# Fitting a minibinder to the mercuric resistance operon regulatory protein

A surface that mixes opposite charges with aromatic and aliphatic side chains poses a chemical problem: a binder must cover the nonpolar groups while giving polar groups partners to replace the water they lose. Here that surface belongs to the bacterial mercuric resistance operon regulatory protein, and the binder is a 63-residue helical miniprotein.

Target sequence: MKTSGAEATLLKIGQVAAECGVSVDTLRYYERLGLVPKPVRTASGYRLYDRRILERLSFIKRAQSFGFTLEEIKQLLQLPTAEPRTCAEVLQVIEHKLDDLDRRYEEIKRLRRELAAYKAECERALAGRKSCPVIEDFLHPSSRAAKPRRGRKRE

Starting binder: SPSPERARAIVAAIQRRLDLNDRDFRALSRDPDGRDIAYDIVDELGFDPADLAAIFAELEAEQ

This is the structural model for those sequences.
Amino acid sequence: MKTSGAEATLLKIGQVAAECGVSVDTLRYYERLGLVPKPVRTASGYRLYDRRILERLSFIKRAQSFGFTLEEIKQLLQLPTAEPRTCAEVLQVIEHKLDDLDRRYEEIKRLRRELAAYKAECERALAGRKSCPVIEDFLHPSSRAAKPRRGRKRE
Amino acid sequence: SPSPERARAIVAAIQRRLDLNDRDFRALSRDPDGRDIAYDIVDELGFDPADLAAIFAELEAEQ
Repeated sequence: MKTSGAEATLLKIGQVAAECGVSVDTLRYYERLGLVPKPVRTASGYRLYDRRILERLSFIKRAQSFGFTLEEIKQLLQLPTAEPRTCAEVLQVIEHKLDDLDRRYEEIKRLRRELAAYKAECERALAGRKSCPVIEDFLHPSSRAAKPRRGRKRE
Repeated sequence: SPSPERARAIVAAIQRRLDLNDRDFRALSRDPDGRDIAYDIVDELGFDPADLAAIFAELEAEQ
């Protein structure tokens, strides 16, 4: 048998892209960033990847869904999997991401609270048939640094 | 420079092609190899490469 098991287990870049639901451009970028191992090249220049790249790409996509950046993912991928101390290092990375997510959640809460305050101002303006201060604030943001002031009567 | 609407369309097209969030796109904008790939995408999609250059320059100025 001339066909080795290594060739039967190797994938072309288009097959990897199709199986993982990523573009070929994404794979080229990940290679340049060092997120995936360098492929073996055929005599004709085609990239061939070990099937283990599929597990790596699945890991990358899952980590991205949690909001990890590619740089953070690269740091995780560099940890030795066989060592007991790796779990402690992974825990630290997860804890830092949780803190980052908590901070971003608080920022979203603050923005939602601010918008709710604008909504209340609009409701009062409608009830009193006054000009809408929210539109004024949006149209002239350079004159305001924080939340809108009391509505003004327009002539 | 491109309009804010056109700039957003170009960035979104690159992000969609490369599956990048905003933080990863900013990282791409600082990486020479990443910029080269982004220019390839812009050229393929028929956008003006000068518009992408302006976008990168604006991001660098925001630092």

All structures are predictions, and changes in binding are computed from them rather than measured. Each design modifies the reference, the best binder so far. Substitutions always belong to the binder, and target residues are identified as such.

## R6→E + L28→F + D40→E

In the starting binder, R6 has no steady contact, L28 rests against target Y29, and D40 forms a salt bridge with target R28. The predicted effect is about neutral, so the reference stays. F28 and E40 keep the same partners, suggesting room for larger side chains, although E40 also approaches the like-charged target D25.

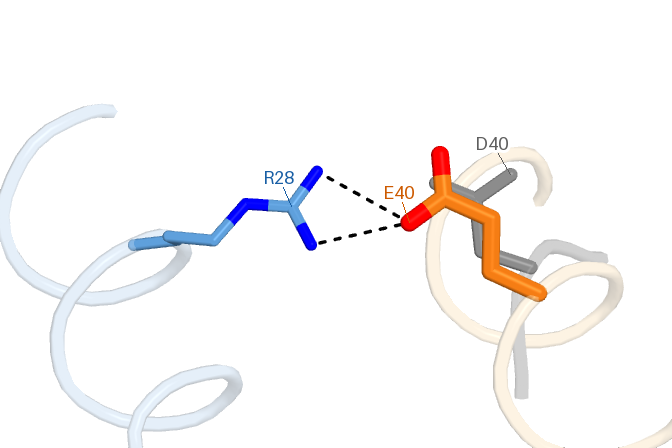
D40→E beside target R28, with the old side chain gray, the new one orange and the target blue. Dashes in these pictures mark polar contacts in a single prediction; only those that persist from model to model count as bonds in the text.

## R23→L + D24→N + L28→Y

On helix 2, R23 touches target T69 and L28 touches target Y29. D24 lies against target T69 and L70, hydrogen-bonding to the latter's backbone. The substitutions are predicted to destabilize the complex. No reliable pose emerges, but an amide may accept that hydrogen bond less well than a carboxylate.

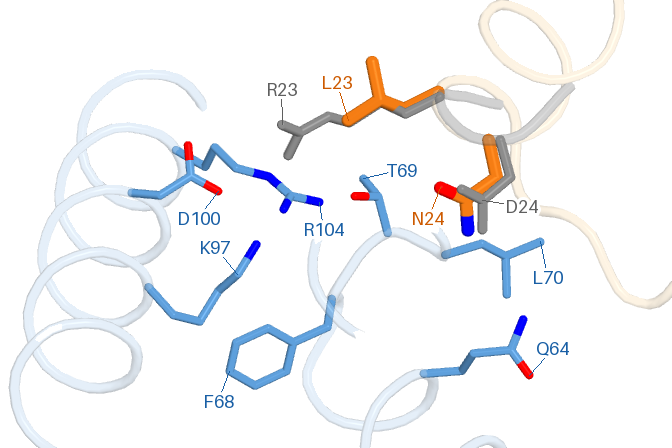
D24→N + R23→L overlaid on the reference pose, near target T69, L70 and K97.

## R17→Y + D24→S

R17 on helix 1 pairs with target D25 and makes backbone hydrogen bonds to target S23 and T26, while D24 bonds to target L70. The predicted effect is negative. The binder's placement is uncertain, possibly because two polar anchors change at once.

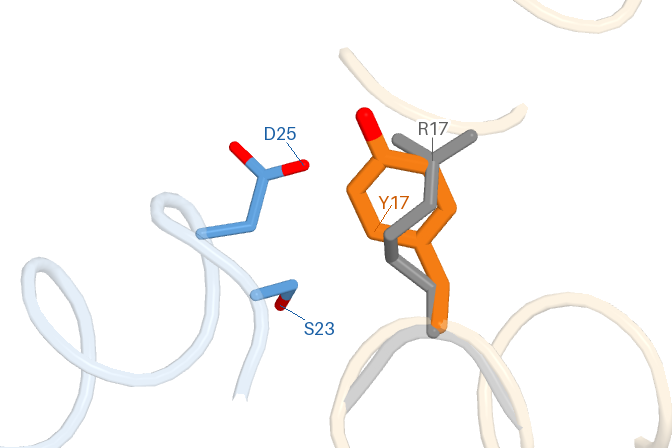
R17→Y overlaid on the reference pose, near target S23 and D25.

## R17→H + R26→E

Histidine replaces the arginine paired with target D25, and glutamate replaces R26, which has no steady contact from helix 2. This design is predicted to stabilize the complex greatly and becomes the reference. H17 retains the backbone bonds and packing, exchanging the salt bridge for a hydrogen bond. Its compact ring may cost less to immobilize than arginine, though E26 could also contribute.

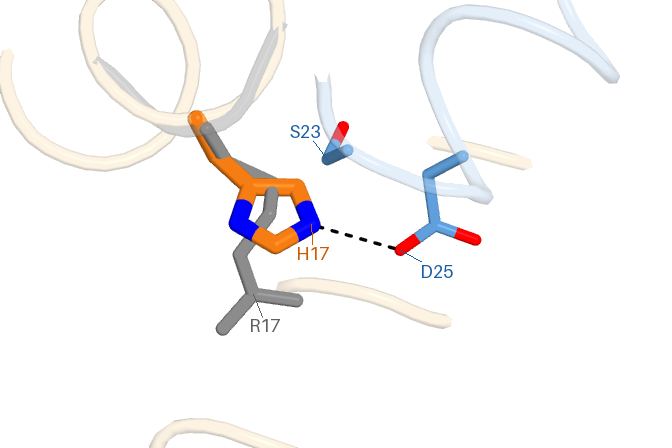
R17→H beside target S23 and D25.

## D19→T + I37→M + E44→K

Loop residue D19 makes a backbone hydrogen bond to target Q64. On helix 3, I37 contacts target R28 and Y29, and E44 lies near target D25. The predicted effect is positive, and all three substitutions are carried forward.

K44 turns a likely repulsion into a salt bridge, a plausible source of the gain. T19 keeps the backbone bond, M37 and L20 touch target Y29, and N21 bonds to the backbone of target F68, although D40 loses its salt bridge.

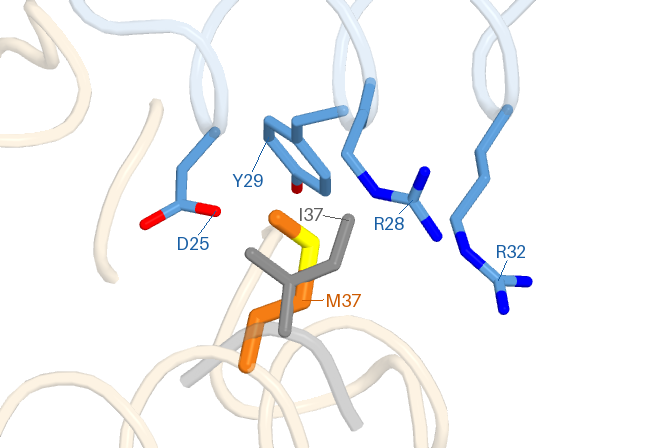
I37→M among target D25, R28, Y29 and R32.

## L18→M + D24→E + I41→L

L18 rests on target D25, which I41 only grazes, and D24 bonds to target L70. The predicted effect is strongly negative, with no dependable pose. Glutamate preserves charge, but its extra methylene may misplace the carboxylate.

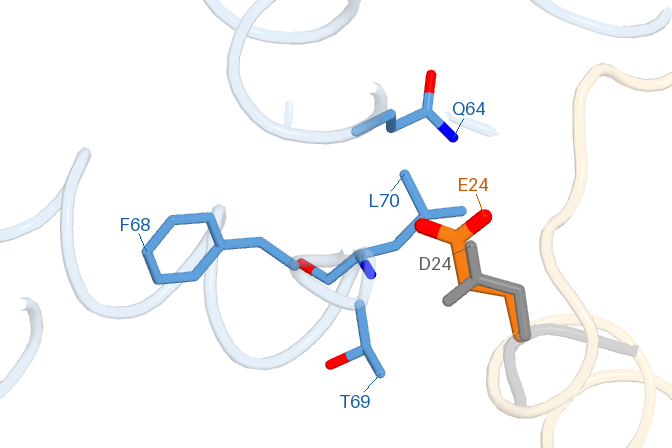
D24→E overlaid on the reference pose, near target T69 and L70.

## R23→E + D33→E + D40→E

R23 pairs with target E72 but sits near the positive target K97. D33 pairs with target R32, and D40 currently lacks a steady partner. The three glutamates are predicted to stabilize the complex and enter the reference.

E23 still touches target T69, E33 trades its salt bridge for a backbone hydrogen bond, and N21 loses its bond. E40 pairs with target R28, which M37 now touches and K44 approaches. Relieved repulsion at position 23 and the new ion pair may outweigh the losses.

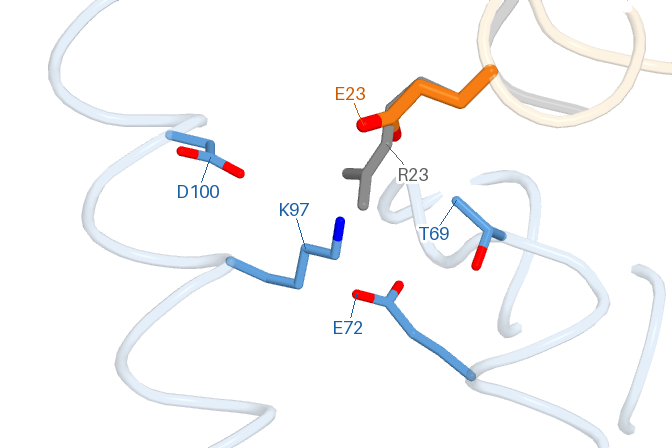
R23→E among target T69, E72, K97 and D100.

## H17→L + D24→L + M37→L

H17 and D24 hydrogen-bond to target D25 and L70, respectively, while M37 spans target R28, Y29 and R32. Three leucines are predicted to destabilize the complex severely. The pose is unresolved, perhaps because leucine side chains cannot supply either hydrogen bond.

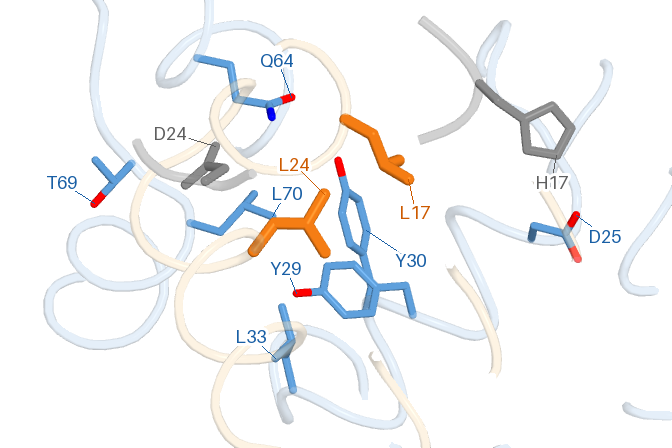
H17→L + D24→L overlaid on the reference pose, near target D25, T69 and L70.

## T19→V + M37→D + E40→Y

T19 bonds to target Q64, M37 covers target Y29 and its neighbors, and E40 pairs with target R28. The predicted effect is strongly negative. V19 adds a backbone bond to target Y30 and D37 pairs with target R32, but Y40 merely brushes target D25. These contacts apparently cannot repay the lost methionine packing and glutamate salt bridge.

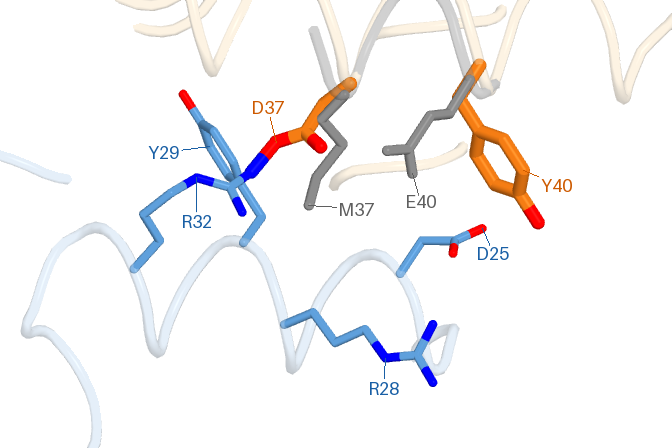
M37→D + E40→Y beside target D25, R28, Y29 and R32.

## T19→S + E23→R + M37→A

T19, E23 and M37 meet the target at Q64, T69 and the Y29 patch, respectively. Their replacement is predicted to destabilize the complex greatly. S19 keeps the backbone bond, and R23 again lies between target E72 and K97. A37 reaches only target Y29, and E40 loses its salt bridge. Reduced packing and renewed repulsion may both matter.

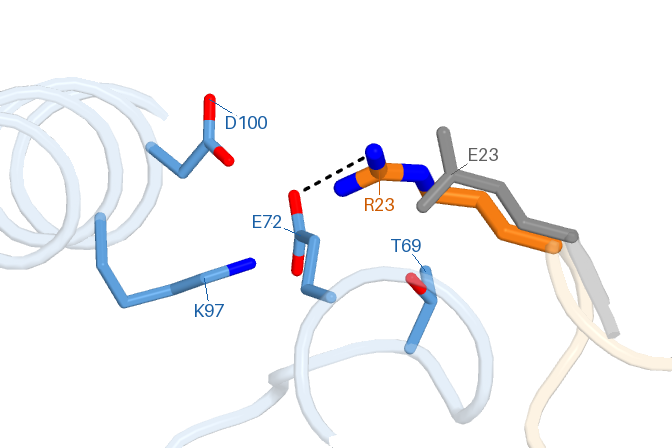
E23→R among target T69, E72, K97 and D100.

## L18→K + E23→R + E40→K

L18 touches target D25, E23 touches target T69, and E40 pairs with target R28. Making all three basic has a strongly negative predicted effect. No trustworthy pose results, though repulsion from target R28 and K97 is a reasonable explanation.

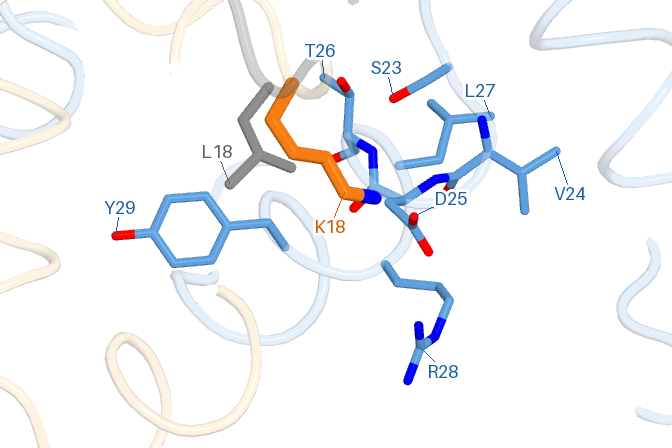
L18→K overlaid on the reference pose, near target D25, R28 and Y29.

## H17→N + M37→D

H17 lies against target S23 and D25, and M37 against target R28, Y29 and R32. The pair of substitutions is predicted to destabilize the complex. N17 keeps only the backbone bonds, while D37 touches target Y29 and pairs with target R32. Although L18 and T19 gain contacts, E40 loses its salt bridge. The smaller polar side chains probably cover the site less well.

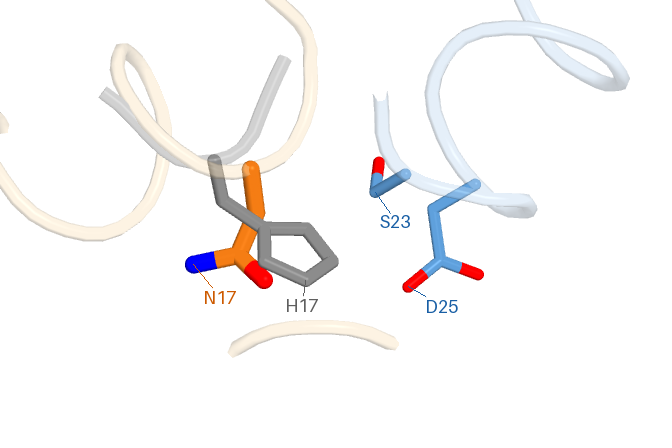
H17→N beside target S23 and D25.

## L20→F + L28→H + E40→K

Both leucines contact target Y29, and E40 pairs with target R28. The predicted effect is strongly negative, leaving the placement uncertain. The rings may disturb packing around the tyrosine, while lysine would face a like charge.

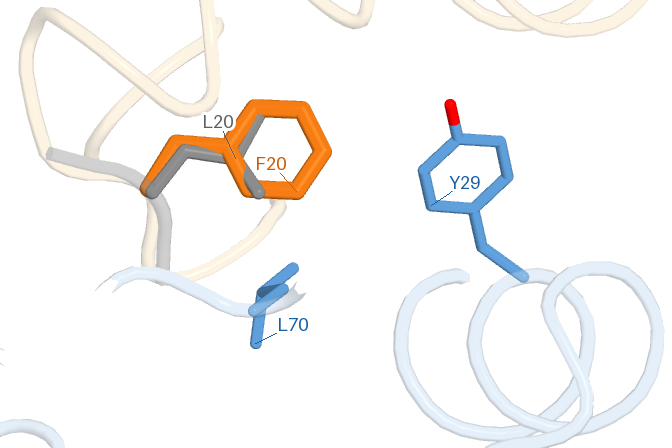
L20→F beside target Y29 and L70.

## L20→H + D24→L + L28→H

The same leucines on target Y29 now change along with D24, the partner of target L70. This design is predicted to destabilize the complex severely. Without a reliable pose, the likely explanation is mismatched polarity: polar rings replace nonpolar contacts, and a hydrocarbon replaces a hydrogen-bond acceptor.

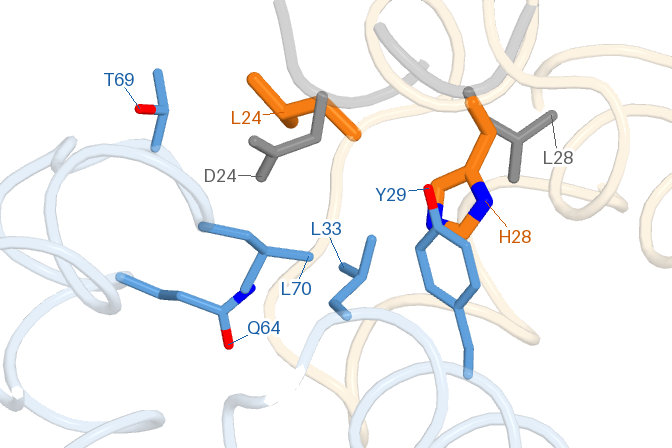
D24→L + L28→H overlaid on the reference pose, near target Y29, T69 and L70.

## L18→M + M37→G + I41→V

L18 and, marginally, I41 touch target D25, while M37 covers the target's Y29 patch. The predicted effect is negative. M18 shifts to target Y29 and V41 settles against target D25, but G37 scarcely reaches target R32. Glycine removes packing and may also loosen helix 3.

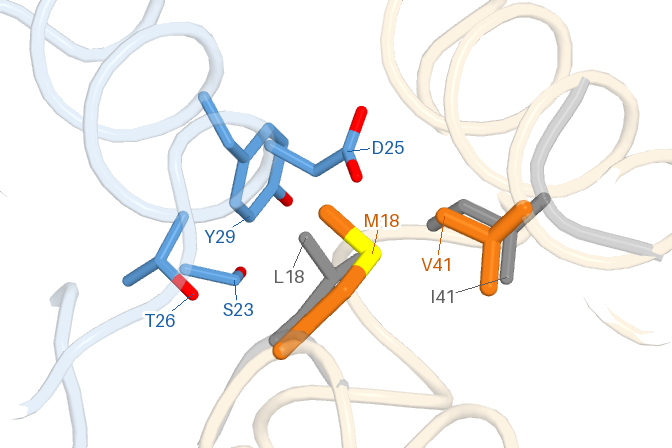
L18→M + I41→V near target S23, D25, T26 and Y29.

## T19→W + G34→Y + E40→Y

T19 bonds to target Q64, G34 grazes target Y29, and E40 pairs with target R28. Three aromatic replacements are predicted to destabilize the complex greatly. No clear pose emerges, possibly because the rings crowd the interface.

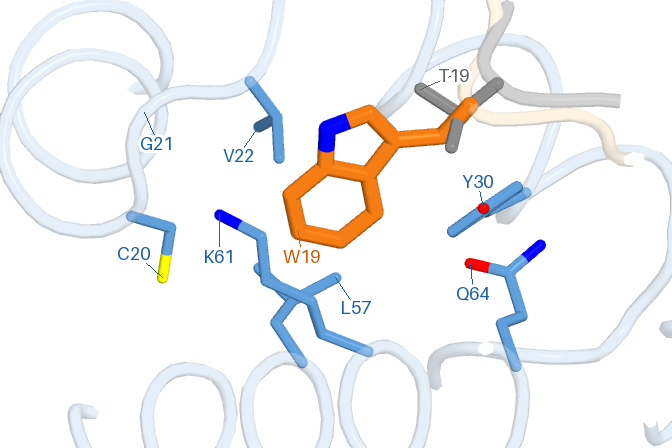
T19→W near target Y30, K61 and Q64.

## T19→H + M37→R + K44→Y

T19 bonds to target Q64, M37 lies against target R28, Y29 and R32, and K44 pairs with target D25. The predicted effect is strongly negative. The new contacts are uncertain, but R37 would bring positive charge between two arginines, and Y44 cannot retain a salt bridge.

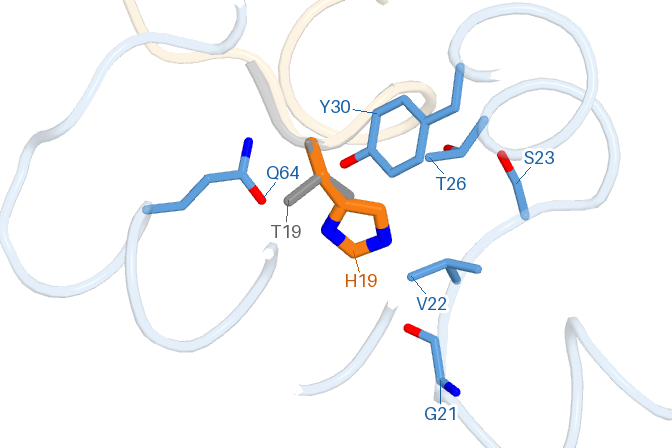
T19→H overlaid on the reference pose, near target T26, Y30 and Q64.

## H17→R + D24→E

H17 hydrogen-bonds to target D25, and D24 to the backbone of target L70. Lengthening both is predicted to destabilize the complex greatly, and the pose is unresolved. Arginine was accommodated in the starting binder, which casts suspicion on E24 without isolating its effect.

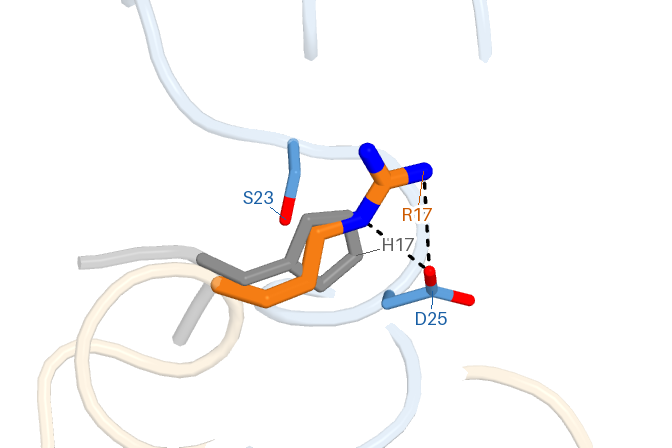
H17→R beside target S23 and D25.

## R17→H + D19→T + R23→E + R26→E + D33→E + I37→M + D40→E + E44→K

These eight substitutions give the best design overall. Its interface is modelled with confidence, and its complex is predicted to be far more stable than the starting one.

Final binder: SPSPERARAIVAAIQRHLTLNDEDFEALSRDPEGRDMAYEIVDKLGFDPADLAAIFAELEAEQ

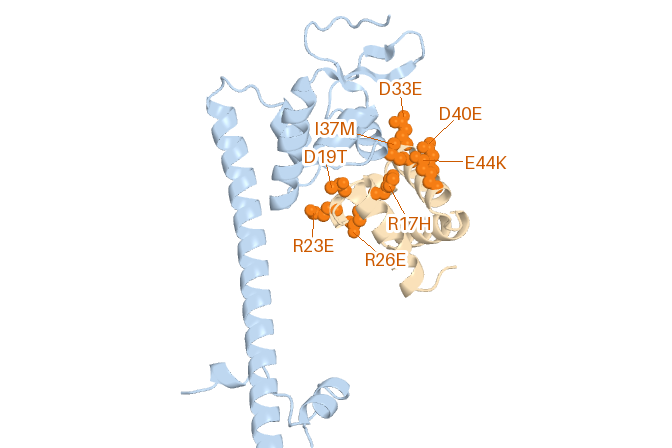
The final complex, with the target pale blue, the binder pale orange and substituted side chains as orange spheres.

The predictions favor two compact polar anchors: histidine at binder position 17, against target S23 and D25, and aspartate at 24, against the backbone of target L70. They also favor nonpolar packing, with L20, L28 and M37 around target Y29 and L18 against target D25. Position 19 bonds through the backbone and appears suited to a small side chain.

Around these contacts, the favored charges complement the target: binder E40 faces target R28, binder K44 faces target D25, and binder E23 avoids repelling target K97. The predictions disfavor replacing D24, shrinking or charging M37, placing rings at 19 or 20, and putting positive charge at 23 or 40. Because substitutions always came in groups, each preference remains an inference from combinations.